Biochemist: The target is an ASCH domain-containing protein: MTDHQSLPRAEFGFPGPLRDRLVAAVLSGAKTTTTSLAVGYRVAGEPLPQVGGRSVLVDSAERPLAVLETVEVRVLPLGHVELAHAVDEGEGHATLAAWRADHEAFWHSPELRASLGDPEFTVDDGTEVVTERFRVERRL

The starting binder is a nanobody, numbered sequentially along its chain: EVQLVESGGGVVQPGGSLRLSCVASRIDVSDVNMAWYRQTPGNQRDWLATILVNGDTYYADSVKGRFTVSRDNAKNTVYLQMNSLRPEDTALYYCRDLFNGYWGQGTLVTVSS

Structural biologist: All structures and binding effects here are computed predictions, not measurements.

Biochemist: The first candidate is N33H/Y58F. The binder's N33, in CDR1, hydrogen-bonds to and rests against target E128. Its Y58, in CDR2, hydrogen-bonds to target R74 and lies against L76, P77 and H80. Does predicted binding rise?

Structural biologist: No, it falls. H33 keeps both interactions with E128, and F58 keeps the packing but has no hydroxyl for R74. That loss may contribute, though the histidine could also be responsible.

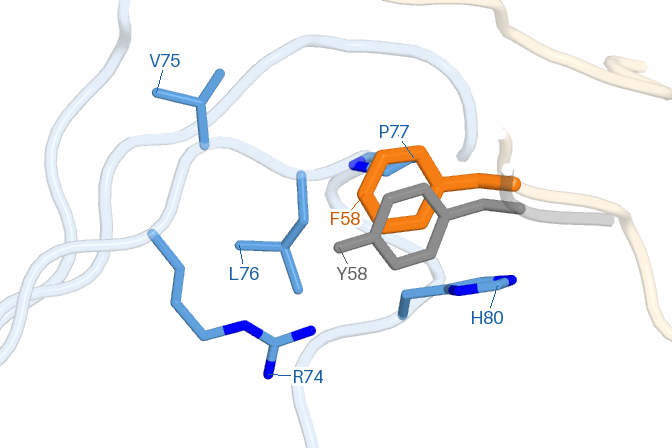
Y58F near target R74, L76, P77 and H80, with the old side chain gray, the new one orange and target residues blue. The close-ups each come from a single predicted structure, whose polar contacts are dashed; the discussion ignores those that don't recur across predictions.

Biochemist: Could D31I/T57L weaken the interaction? Neither binder residue, in CDR1 and CDR2 respectively, touches the target consistently.

Structural biologist: Unlikely; it is predicted to strengthen it, so this becomes the running best. Neither new side chain makes steady contact either, leaving the gain unexplained. In this model, Y58's hydrogen bond to R74 is absent.

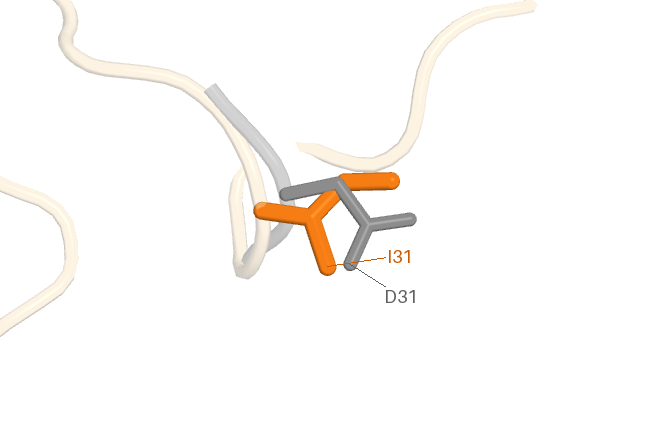
D31I, with no target residue close enough to be drawn.

Biochemist: The binder's Y59, in CDR2, has a backbone hydrogen bond with target H80. In CDR3, L98 leans on target E128, while F99 packs against R42 and shares a backbone hydrogen bond with it. Does Y59N/L98W/F99D make a better binder?

Structural biologist: No, a far worse one by prediction. The model cannot place it reliably on the target. Losing two aromatic rings while adding bulk at 98 may disrupt the fit, but the effects cannot be separated.

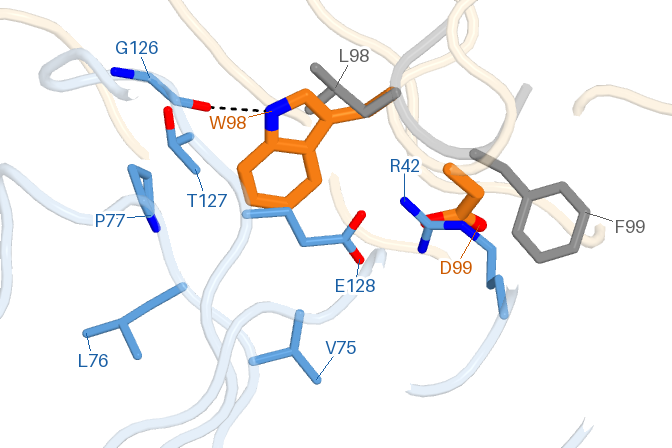
L98W/F99D near target R42, G126, T127 and E128.

Biochemist: Does Y58L/Y59L bind more tightly than the running best? These tyrosines supply packing against target L76, P77 and H80, and the backbone bond to H80.

Structural biologist: No; predicted binding is much weaker, with no dependable pose. Leucine is hydrophobic but lacks a flat ring, so it may cover this patch poorly.

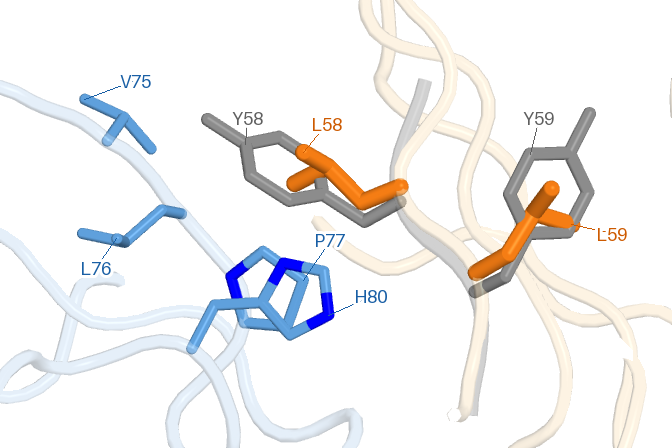
Y58L/Y59L near target L76, P77 and H80.

Biochemist: Next is T50V/Y59L. The binder's T50, in CDR2, only grazes target P77, and Y59 has its backbone bond to H80. Does computed binding go up?

Structural biologist: No, it drops sharply, and the binder's placement is uncertain. Leucine has the same backbone as tyrosine, so perhaps the ring helps position this segment. Valine also removes a hydroxyl at 50, which could matter.

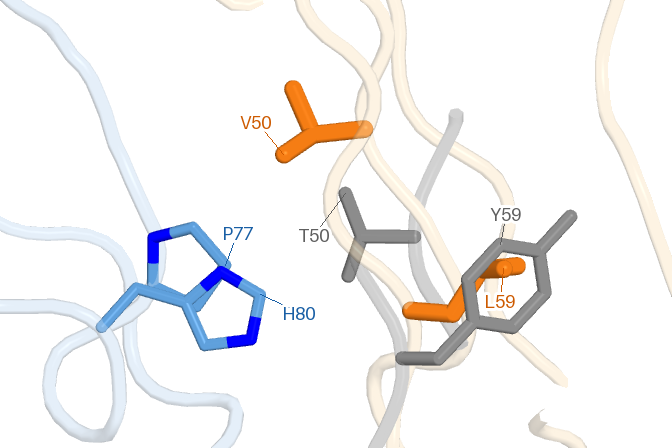
T50V/Y59L near target P77 and H80.

Biochemist: Could L52I/Y58F weaken binding? The binder's L52, in CDR2, brushes target V75 and E128, while Y58 covers L76, P77 and H80.

Structural biologist: Yes, the prediction is weaker. Both replacements keep the same contacts, so these offer no explanation. Y58F is common to this candidate and the first, hinting that tyrosine is preferred even without a bond to R74.

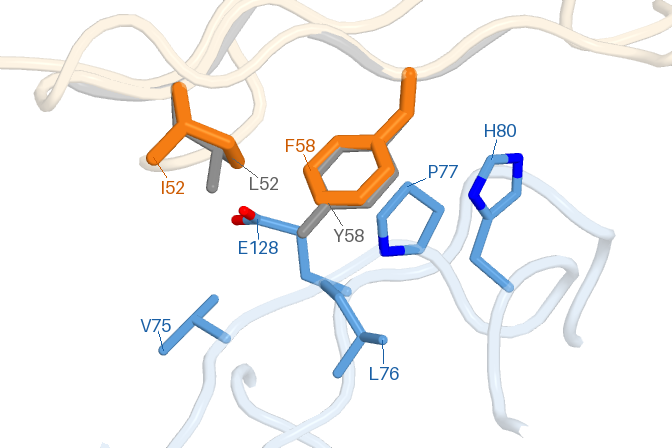
L52I/Y58F near target V75, L76, P77, H80 and E128.

Biochemist: Does L52N/Y58L improve the binder? It changes the same light contact with target V75 and E128, and the same ring over L76, P77 and H80.

Structural biologist: No, it is predicted to be far worse, and no trustworthy complex emerges. Removing the ring at 58 is again a plausible cause, and polar asparagine may be a poor neighbor for V75.

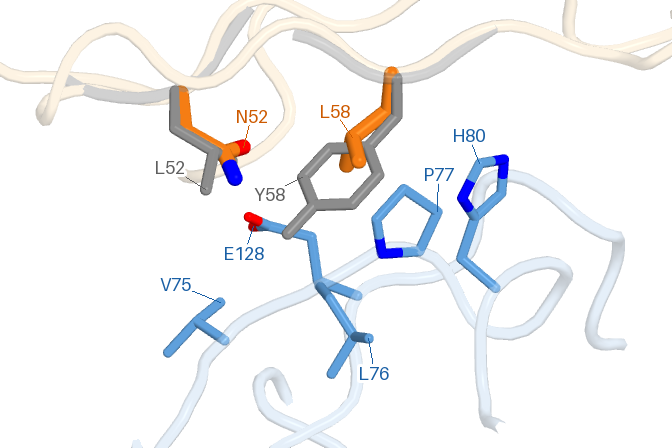
L52N/Y58L laid onto the earlier design's pose, near target V75, L76, P77, H80 and E128.

Biochemist: Consider Y58W/L98I/F99D. The binder's Y58 sits on target L76, P77 and H80, L98 on E128, and F99 on R42, with its backbone bond. Is binding tighter than in the running best?

Structural biologist: No; it is expected to be much weaker, and the pose shifts. The replacements keep those contacts, and D99 adds a salt bridge with R42. But it also brings negative charge close to E128. That repulsion, or the bulkier tryptophan, may outweigh the new attraction.

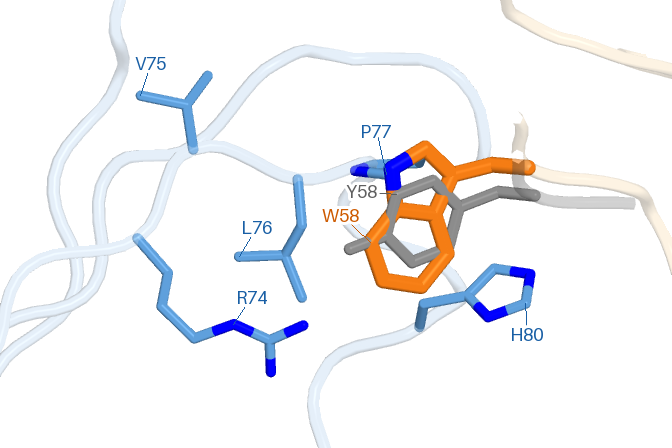
Y58W near target R74, L76, P77 and H80.

Biochemist: L52K/L57T replaces the binder leucine that skims target V75 and E128, and restores threonine at 57, where leucine has no steady contact. Does predicted binding rise?

Structural biologist: No, it falls steeply, with no reliable pose. Lysine might seem a partner for E128, but a charge beside V75 could be costly to shield from water. Reverting 57 may also undo some of the earlier gain.

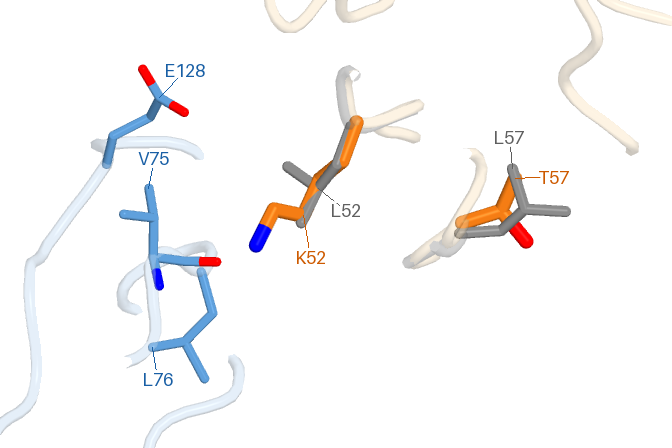
L52K/L57T laid onto the earlier design's pose, near target V75, L76 and E128.

Biochemist: Could N33G/T50R weaken the interaction? The binder's N33 hydrogen-bonds to and packs against target E128, and T50 just reaches P77.

Structural biologist: Yes, greatly, according to the prediction, which finds no convincing placement. Glycine has no side chain to offer E128, and a long, charged arginine may not fit beside P77.

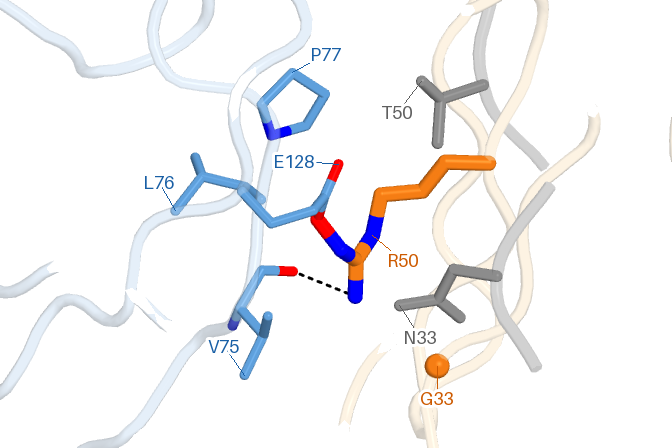
N33G/T50R near target V75, L76, P77 and E128.

Biochemist: Does L52F/L98I make a better binder? Its L52 makes only glancing contact with target V75 and E128, and L98 rests on E128.

Structural biologist: Yes, the model says it does, and it becomes the running best. F52 packs against V75, L76 and P77, I98 lies against G126, and the binder's F99 now reaches A38. Broader nonpolar contact may explain the gain, though neither mutation can be credited alone.

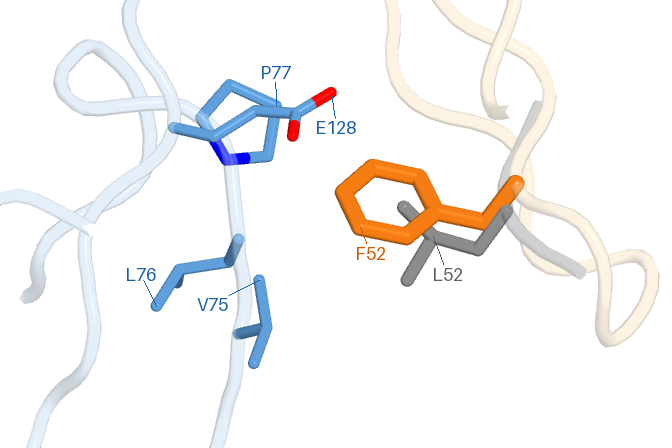
L52F near target V75, L76, P77 and E128.

Biochemist: Now F52P/Y58F/F99I. The binder's F52 covers target V75, L76 and P77, and Y58 covers L76, P77 and H80. F99 contacts A38 and R42, with a backbone bond to R42. Does this bind more tightly?

Structural biologist: No; computed binding is far weaker. F58 keeps its packing, but P52 has no steady contact, I99 retains only the backbone bond, and I98 loses G126. The thinner interface probably hurts, and proline may also distort CDR2.

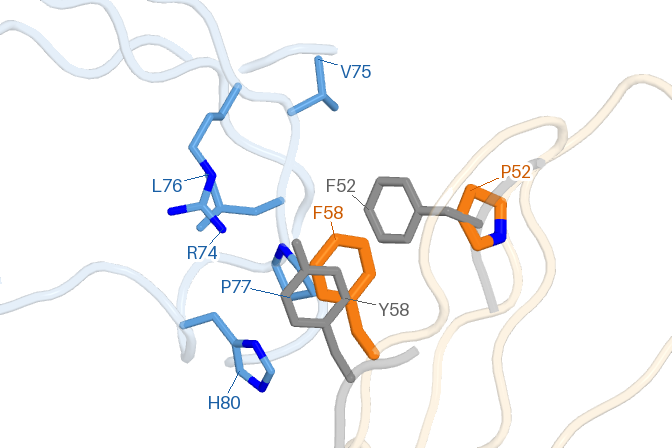
F52P/Y58F near target V75, L76, P77 and H80.

Biochemist: Take F52L/R96G/F99Y. The binder's F52 packs on target V75, L76 and P77, R96 in CDR3 grazes D124, and F99 has its contacts with A38 and R42. Does predicted binding rise?

Structural biologist: Yes, it rises, giving a new running best. L52 only brushes V75 and G96 has no steady contact, but Y99 keeps the old interactions and adds V39. The binder's framework R45 gains a salt bridge with D124, T50 packs against P77, and Y58 bonds to R74 again. Removing R96 may give R45 access to D124, but no candidate isolates that mutation.

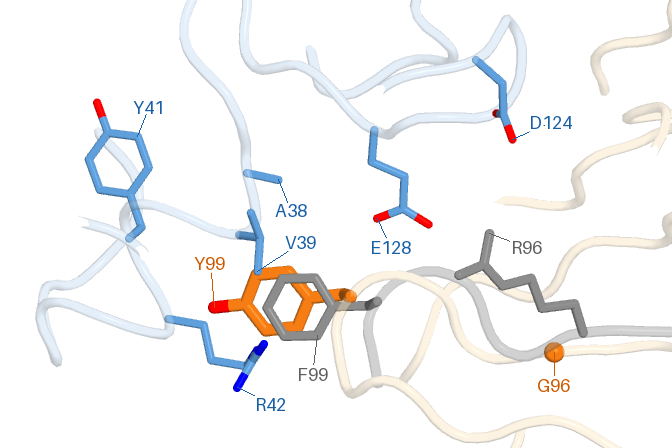
R96G/F99Y near target A38, V39, R42 and D124.

Biochemist: Could L52Y/Y99F weaken binding? The binder's L52 lightly touches target V75, and Y99 lies against A38, V39 and R42, with the backbone bond to R42.

Structural biologist: Yes, it likely weakens it. Y52 packs against V75, L76 and P77, and F99 keeps the same contacts, but T50 loses its packing on P77. That loss or the missing hydroxyl at 99 may matter. More contact at 52 does not guarantee a better prediction.

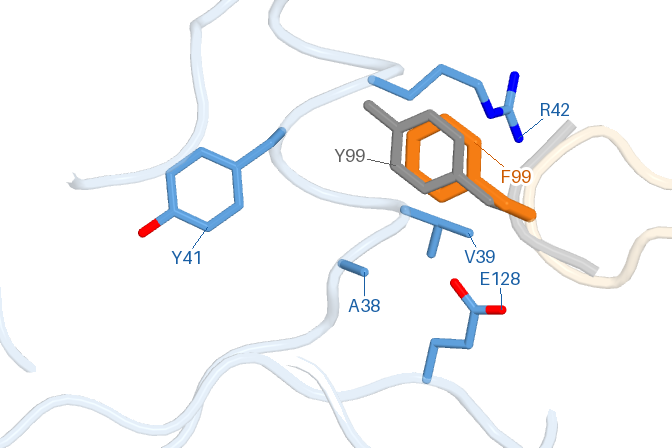
Y99F near target A38, V39, Y41 and R42.

Biochemist: Does N33R/Y58W/Y59E make a better binder? Its N33 bonds to and touches target E128, Y58 bonds to R74 and covers L76, P77 and H80, and Y59 has the backbone bond to H80.

Structural biologist: No, it is predicted to be far worse, with no credible pose. Arginine complements E128 in charge but may be too long, tryptophan may crowd its patch, and glutamate removes the ring at 59.

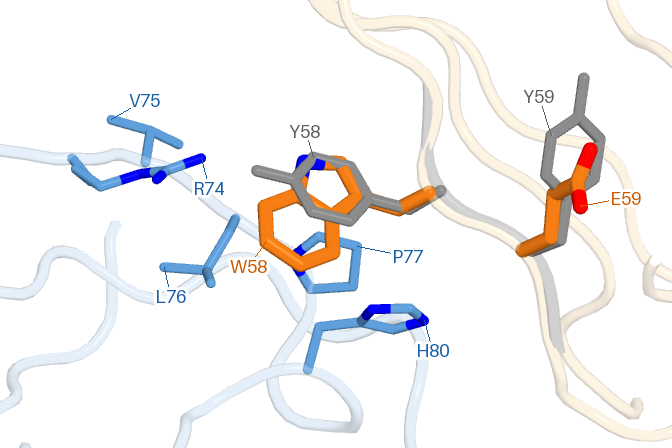
Y58W/Y59E laid onto the earlier design's pose, near target R74, L76, P77 and H80.

Biochemist: Which design is best overall?

Structural biologist: The one carrying D31I/T57L/R96G/L98I/F99Y, with leucine restored at 52. Its modelled interface is confident, and it is predicted to bind far better than the start.

Its sequence is: EVQLVESGGGVVQPGGSLRLSCVASRIDVSIVNMAWYRQTPGNQRDWLATILVNGDLYYADSVKGRFTVSRDNAKNTVYLQMNSLRPEDTALYYCGDIYNGYWGQGTLVTVSS

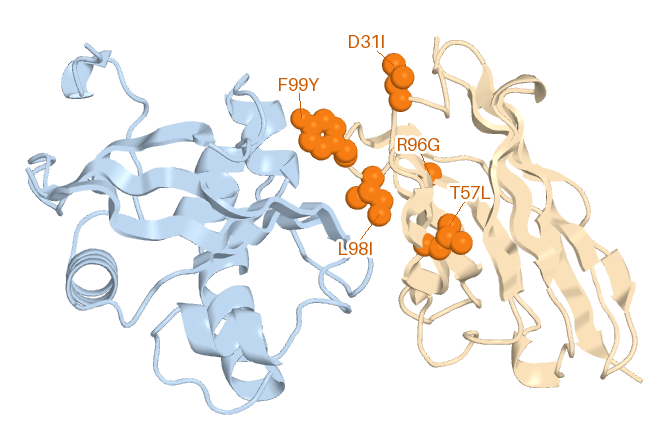
The final complex, with the target pale blue, the binder pale orange and side chains that differ from the start as orange spheres.

Biochemist: What does this target want from a binder?

Structural biologist: The predictions favor aromatic cover for the target's surface around P77 and H80. The binder's Y58 lies on L76, P77 and H80 and bonds to R74, while framework W47 covers P77, H80, D125 and G126. Small T50 fits against P77, and Y59 bonds to H80 through the backbone.

The target's acidic residues suit polar partners: N33 for E128, and framework Y37 and R45 for D124. In CDR3, the predictions favor glycine at 96, isoleucine at 98 against G126, and tyrosine at 99 against the helical A38, V39 and R42. Hydrophobic residues suit 52, though a ring is not required. I31 and L57 accompany a gain without steady target contact.

The predictions discourage replacing Y58, Y59 or N33, putting aspartate at 99 near E128, arginine at 50, or proline, asparagine or lysine at 52. Every candidate combines mutations, so these preferences are inferences about each position.